The target is a DUF493 domain-containing protein from Cryomorphaceae.

Target sequence: MNESDFERVKRTLDETHDWPAVFLFKFIVPSNIEKIARVEALFNSETAEIRLKESRNGKYTSISAREAMTSSESVLDCYKKASEIEGLIAL

Starting minibinder: NKSKKELIKESIIKIVNKNTDDEELKEFIFEDLDELADQILKIIEKYPGIDIKKVLKKFEEKAIEKGLPSGLKLLFYLAIALKQ

Predicted complex (target, then binder):
Amino acid sequence: MNESDFERVKRTLDETHDWPAVFLFKFIVPSNIEKIARVEALFNSETAEIRLKESRNGKYTSISAREAMTSSESVLDCYKKASEIEGLIAL
Amino acid sequence: NKSKKELIKESIIKIVNKNTDDEELKEFIFEDLDELADQILKIIEKYPGIDIKKVLKKFEEKAIEKGLPSGLKLLFYLAIALKQ
Repeated sequence: MNESDFERVKRTLDETHDWPAVFLFKFIVPSNIEKIARVEALFNSETAEIRLKESRNGKYTSISAREAMTSSESVLDCYKKASEIEGLIAL
Repeated sequence: NKSKKELIKESIIKIVNKNTDDEELKEFIFEDLDELADQILKIIEKYPGIDIKKVLKKFEEKAIEKGLPSGLKLLFYLAIALKQ
């Protein structure tokens, strides 16, 4: 994502949310224990509400996380870290 | 006349279908279609007077161009479409 697109996303997030706000993240990864753990590690285990689901044949795992985010920057940082995981789709 | 939420769902379906032929993945994404559309609708409704069909067309174009496996997000493509 180029810097211009990053600023557009940041502006939209700031215009549409009053921080702090509960934000819903939805990630899908190939069903791999290491990748699932890496996604879970993006969130505070004590305060985040995390739900896992598997696809019909177990090929994919979705991780839904609700976490109170303090700023648009914290949301974007989460997506940036998530993007480092090969095969991850952010919904 | 389709609701805003139904137009959003159609856009998500188009994006996903253009980006993958994996039926298990598509079925899985579409289990969350209603919730995904609600998230997008909440953002769009913060911009009164917006031409939703024009915004959704730009959203679709960007999301299809960049693809889902990039790790880049439906939300981000919407944000880009809103900020021309």

All structures and outcomes here are computed, and none has been confirmed by experiment.

Binder loop residue K73 lies against target Y79 and A90, and F76 in helix 4 against target M1, V9, L76 and Y79. What do K73S and F76S do?

Prediction: The mutant is predicted to bind better and becomes the working design. S73 hydrogen-bonds to target Y79, while S76 only grazes V9. Smaller side chains may let the loop settle closer, as binder P69 gains a backbone hydrogen bond to target A90.

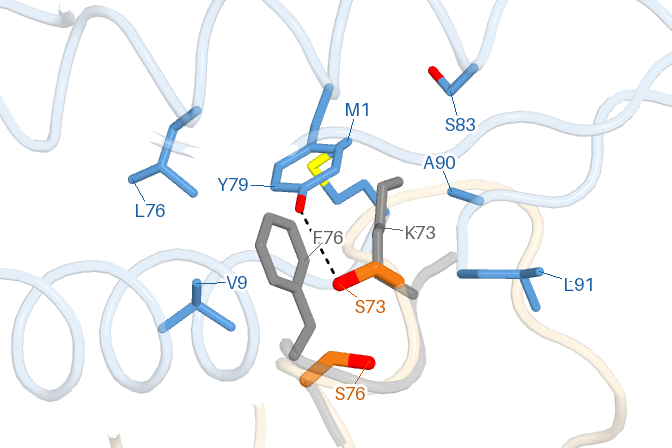
K73S and F76S (old side chains gray, new orange) with target V9, Y79 and A90 (blue). These views use one predicted model apiece and draw its polar contacts as dashes; some don't hold up in repeat predictions, and the text doesn't count them.

In the binder's loops, L72 touches target M1, D5, V9 and Y79, and K83 forms a salt bridge with target E15. How do L72W and K83Q fare?

Prediction: Predicted affinity holds steady, and neither edit is kept. W72 reaches target F6 and L76, and Q83 hydrogen-bonds to target R11, T12 and E15, perhaps just replacing what is lost.

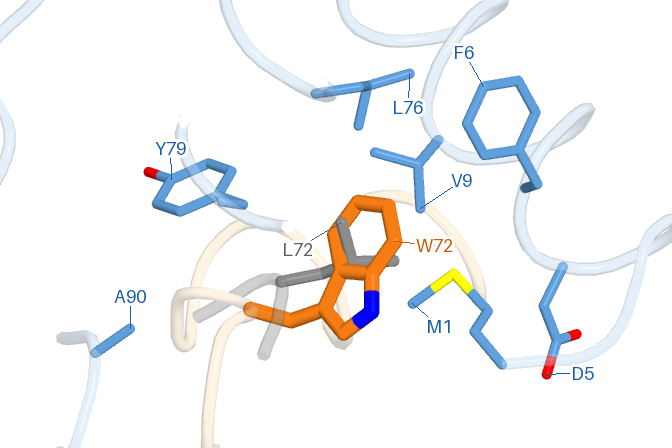
L72W with target M1, F6, V9 and L76.

Binder I43 and K46 in helix 2 sit by target T16, L72 by target M1 and V9, and I80 by target R8. What follows from I43F, K46Q, L72I and I80M?

Prediction: Predicted affinity falls. F43 and M80 gain contacts, but I72 keeps only target M1. Isoleucine, branched near its backbone, may reach this hydrophobic patch poorly, though the edits are not separated.

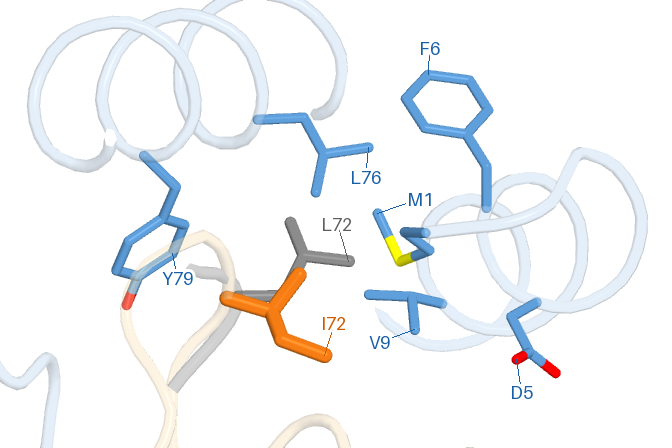
L72I with target M1, D5, V9 and Y79.

Binder D22 and E24 hydrogen-bond to the target's S55–Y60 stretch, Q39 to its L24 backbone, and Y47 to its E15. What about D22E, E24Y, Q39K and Y47F?

Prediction: The set is predicted to be tolerated but is not adopted. E22 preserves a salt bridge with target K59. Y24 and F47 lose their hydrogen bonds, possibly offset by new ones from K39 to target Y79 and L91.

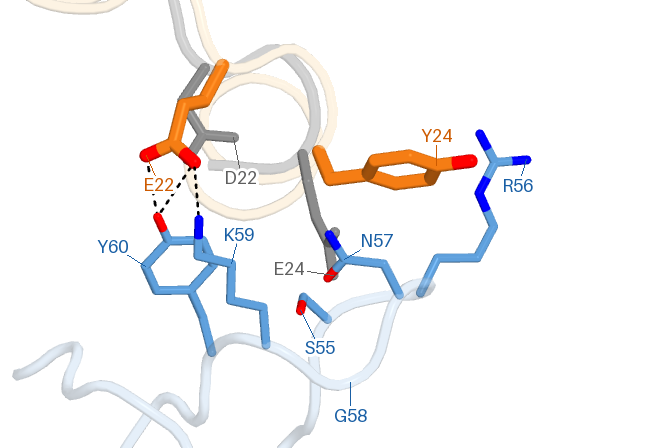
E24Y and D22E with target S55, N57, K59 and Y60.

Binder L25 nestles among target I28, Y60 and I89, while L36 meets target K26 and L91, K46 meets T16, and A79 meets R8 and V9. How do L25Q, L36G, K46M and A79G affect binding?

Prediction: This mutant is predicted to bind worse. Q25 loses target I28, and G36 has no lasting contact. Glycines remove hydrophobic surface and may also loosen helices 2 and 4.

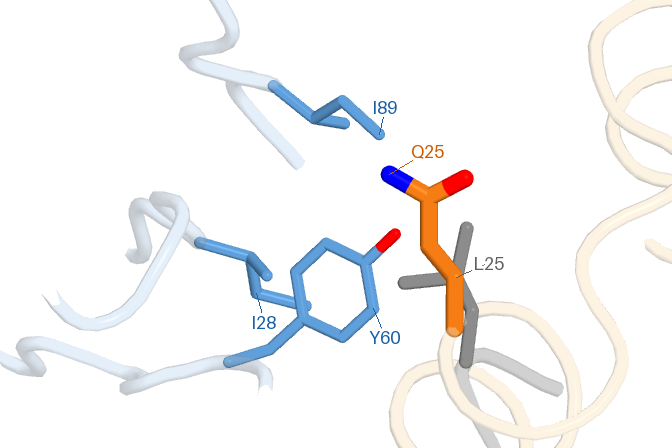
L25Q with target I28, Y60 and I89.

Along binder helix 2, E24 hydrogen-bonds to target S55 and N57, L25 touches target I28, Y60 and I89, and L36 touches L91; in helix 4, I80 meets target R8. What happens with E24Q, L25E, L36I and I80V?

Prediction: The combination is predicted to be damaging. I36 and V80 keep their partners and Q24 shifts toward target R56, but E25 retains only I89. Placing a charge in a hydrophobic patch is the likely cost.

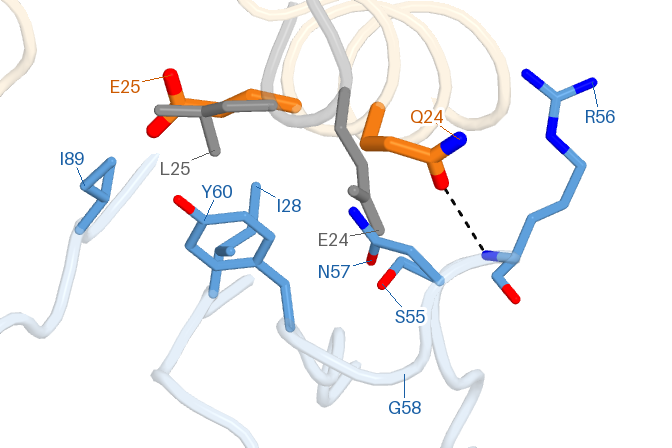
E24Q and L25E with target I28, R56, Y60 and I89.

Binder L25 and F28 share target I28 and Y60, S73 hydrogen-bonds to target Y79, and S76 grazes target V9. What comes of L25Y, F28Y, S73N and S76I?

Prediction: Predicted affinity falls sharply. Neither tyrosine touches target Y60, N73 makes no stable contact, and binder D22 loses target K59 and Y60. The added bulk may displace the start of helix 2.

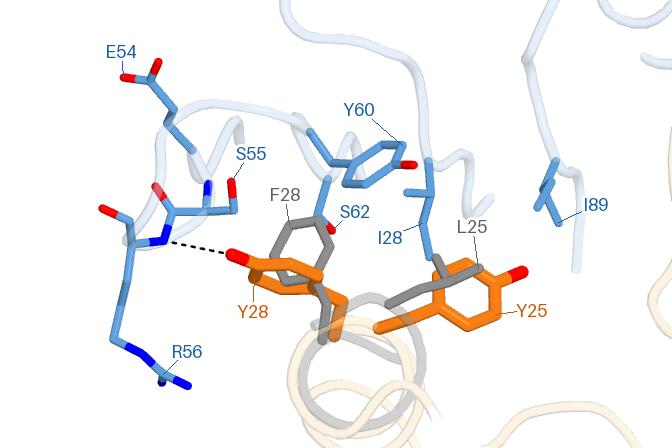
F28Y and L25Y with target I28, S55, Y60 and I89.

Binder D22 pairs with target K59, and D32 in helix 2 with target K26 and K53, while A79 and I80 touch target R8. How do D22V, D32I, A79E and I80W compare with the working design?

Prediction: The mutant is predicted to bind much worse. V22 and I32 cannot form salt bridges, and E79 only skims the target helix. Leaving the lysines without these polar partners probably contributes.

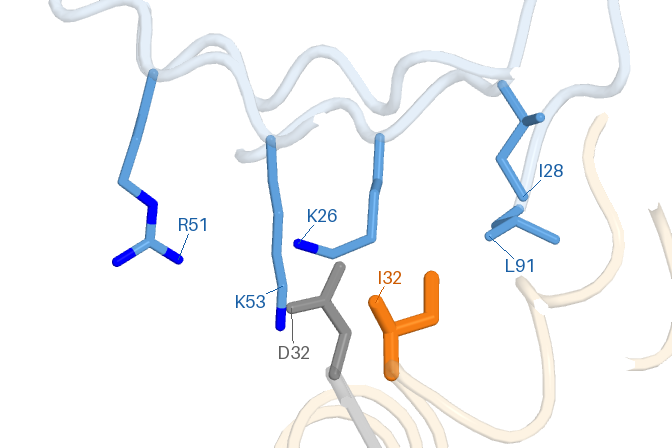
D32I with target K26 and K53.

Binder L72 rests on target M1, D5, V9 and Y79, and K83 pairs with target E15. What is the effect of L72F with K83Q?

Prediction: Predicted affinity is about unchanged, so the working design stays. F72 trades target D5 and V9 for F6 and L76, and Q83 again hydrogen-bonds to the target helix. This patch seems to accept aromatic rings without rewarding them.

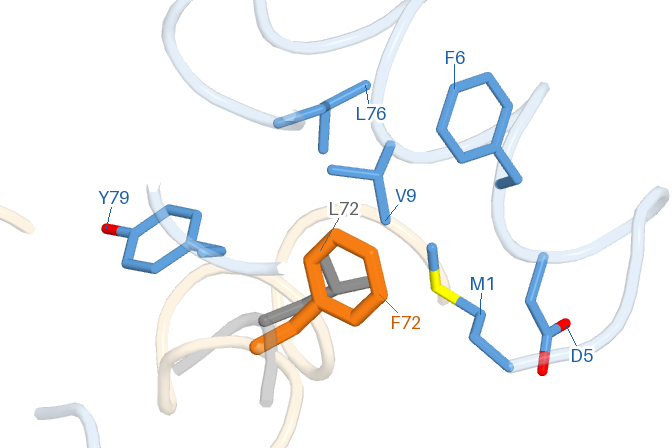
L72F with target M1, F6, L76 and Y79.

Binder S73 contacts target Y79, A90 and L91, and K83 contacts target E15. Where do S73I and K83N lead?

Prediction: The pair is predicted to be damaging. I73 loses the hydrogen bond to target Y79 and scarcely reaches A90, while N83 exchanges target E15 for R8, R11 and T12. Position 73 may need a small polar residue, although losing E15 could also matter.

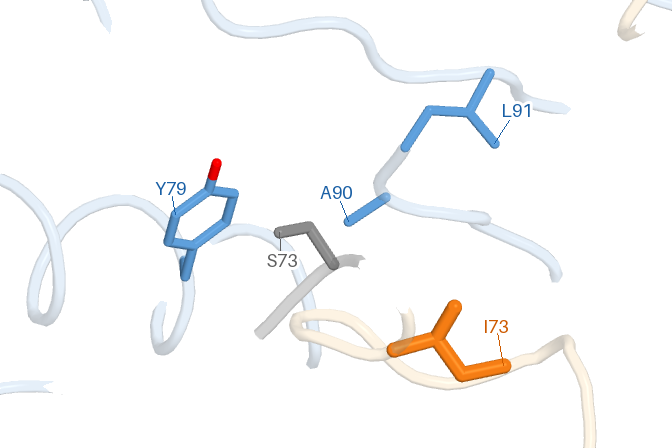
S73I with target Y79, A90 and L91.

Binder F28 spans the target's sheet around I28 and Y60, E31 pairs with target K53, L68 touches target I89, and L74 brushes A90 and L91. What do F28W, E31D, L68A and L74M bring?

Prediction: There is a large fall in predicted affinity. D31 keeps its salt bridge, but W28 loses target I28 and Y60, and A68 loses I89. Tryptophan may be too large to sit against the sheet.

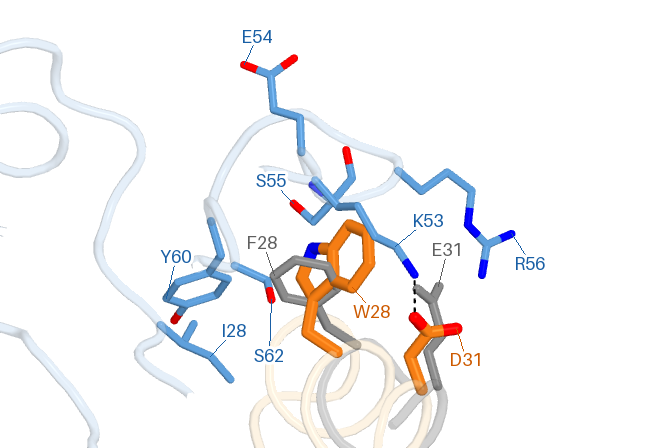
F28W and E31D with target I28, K53 and Y60.

Binder E24 hydrogen-bonds to the target's S55–K59 loop, beside F28 on the target's sheet. What if E24P accompanies F28W?

Prediction: This mutant is predicted to bind far worse. P24 touches only target N57, W28 again misses I28 and Y60, and binder D32 loses its salt bridge with target K53. Crowding at 28 is a plausible shared cause, though proline may add its own penalty.

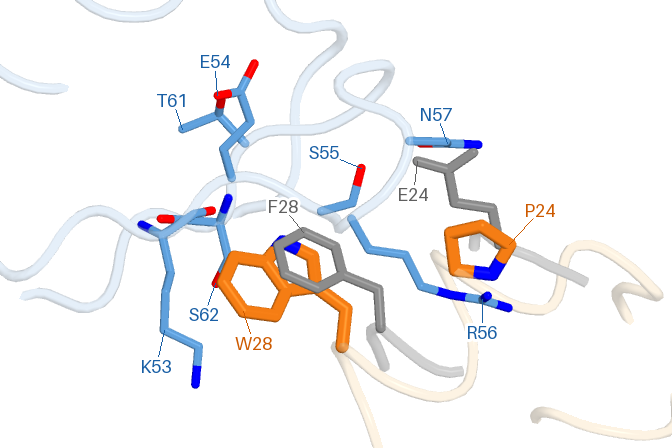
F28W and E24P with target K53, N57 and S62.

Binder F28 covers target I28, Y60 and S62, D32 pairs with target K26 and K53, I43 grazes target T12 and T16, and K83 pairs with E15. What results from F28A, D32Q, I43M and K83Q?

Prediction: Predicted affinity rises, and this becomes the working design. A28 touches only target I28, but Q32 hydrogen-bonds to target K26, S62 and S64. M43 reaches target T16 and H17, and Q83 bonds to T12 and E15. Alanine may make room for glutamine against the sheet, although no edit can be credited alone.

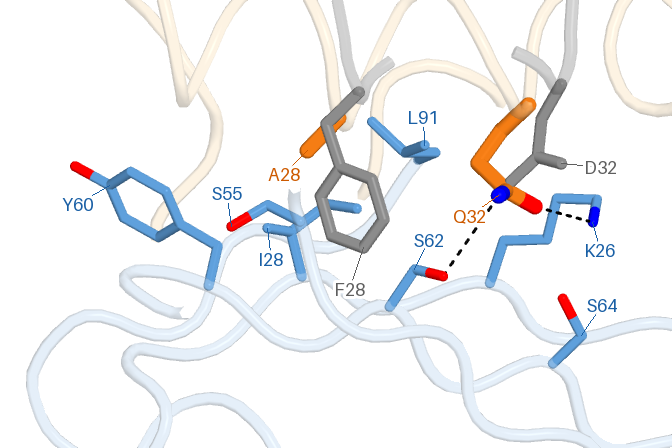
F28A and D32Q with target K26, I28, S62 and S64.

In binder helix 2, Q39 hydrogen-bonds to the backbone of target L24, and K46 leans on target T16. How do Q39E and K46S perform?

Prediction: They are predicted to be tolerated and are not carried forward. Both residues still touch their partners, but E39 lacks the hydrogen bond, which suggests that it is dispensable.

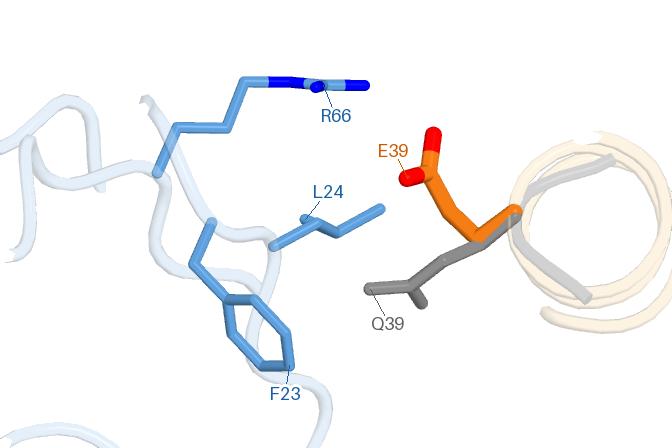
Q39E with target F23, L24 and R66.

Binder Q32 bonds to target K26, S62 and S64, while K46, L74 and L82 touch target T16, L91 and T12, respectively. What changes with Q32R, K46Q, L74I and L82I?

Prediction: Predicted affinity stays level, and the working design stands. R32 hydrogen-bonds to target S62 and the R51 backbone, and the other edits preserve their contacts. Another long polar side chain apparently serves at 32.

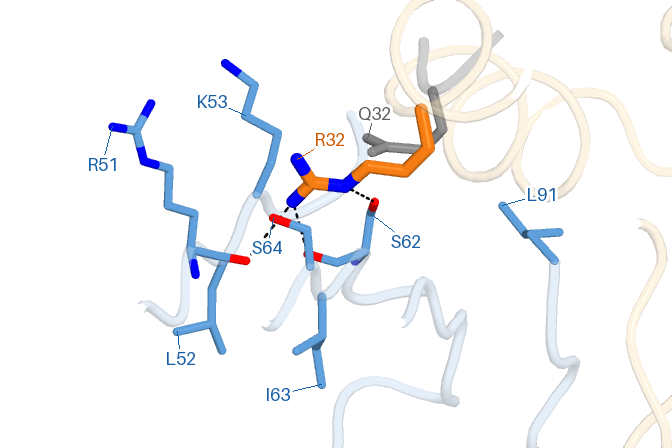
Q32R with target R51, S62, S64 and L91.

Binder Q32 hydrogen-bonds to the target's sheet, and K62 in binder helix 3 forms a salt bridge with target D5. What about Q32R with K62Q?

Prediction: The mutant is predicted to bind about equally well and is set aside. R32 bonds as before, and Q62 leaves the interface, so that salt bridge probably adds little.

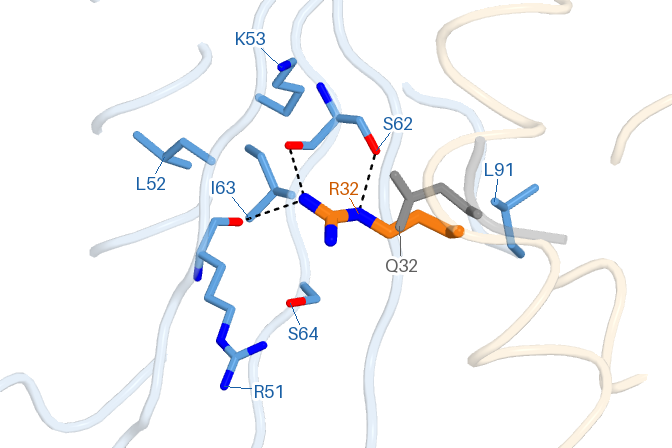
Q32R with target R51, K53, S62 and S64.

Binder E24 hydrogen-bonds along the target's S55–K59 loop, and A79 in helix 4 meets target V9 and T12. What do E24V and A79M do?

Prediction: The edits are predicted to be tolerated and are not kept. V24 lies against target R56, K59 and Y60 without hydrogen bonds, and M79 extends to target L13. Nonpolar contact may compensate, or the lost bonds may offer little over bonds to water.

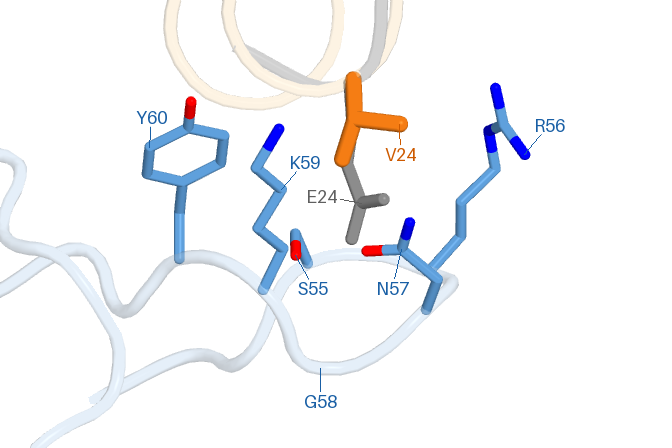
E24V with target R56, N57, K59 and Y60.

The best design carries F28A, D32Q, I43M, K73S, F76S and K83Q. Its interface is modelled with confidence, and it is predicted to bind far better than the start.

Final sequence: NKSKKELIKESIIKIVNKNTDDEELKEAIFEQLDELADQILKMIEKYPGIDIKKVLKKFEEKAIEKGLPSGLSLLSYLAIALQQ

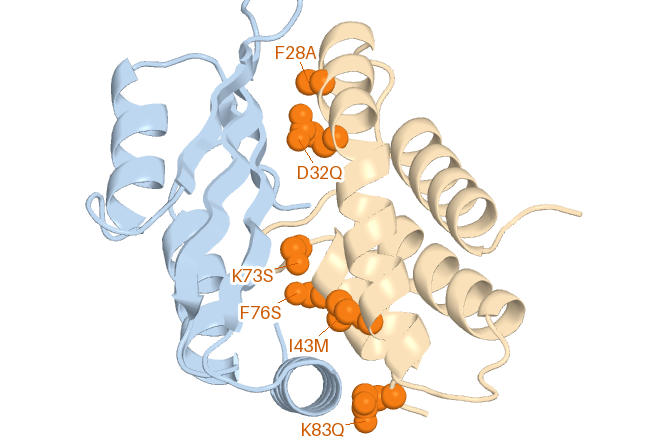
The final complex, with the target pale blue, the binder pale orange and side chains that differ from the start as orange spheres.

The predictions favor a binder whose helix 2 lies close against the target's sheet, though every lesson comes from combined edits. That means leucine at 25 for target Y60 and I89, an acid at 22 for target K59, and alanine at 28 together with a long polar residue at 32 for target S62 and S64. On the other side, they favor serines at binder 73 and 76, facing target Y79 and V9, and leucine or an aromatic residue at 72 near target M1. Methionine at 43 and glutamine at 83 suit the target's T12–H17 stretch, while binder positions 24, 39 and 46 accept some variety.

The predictions argue against tyrosine or tryptophan at binder 28, replacing L25, S73 or I80, stripping polarity from 22 and 32 together, and putting glycine in the interface helices.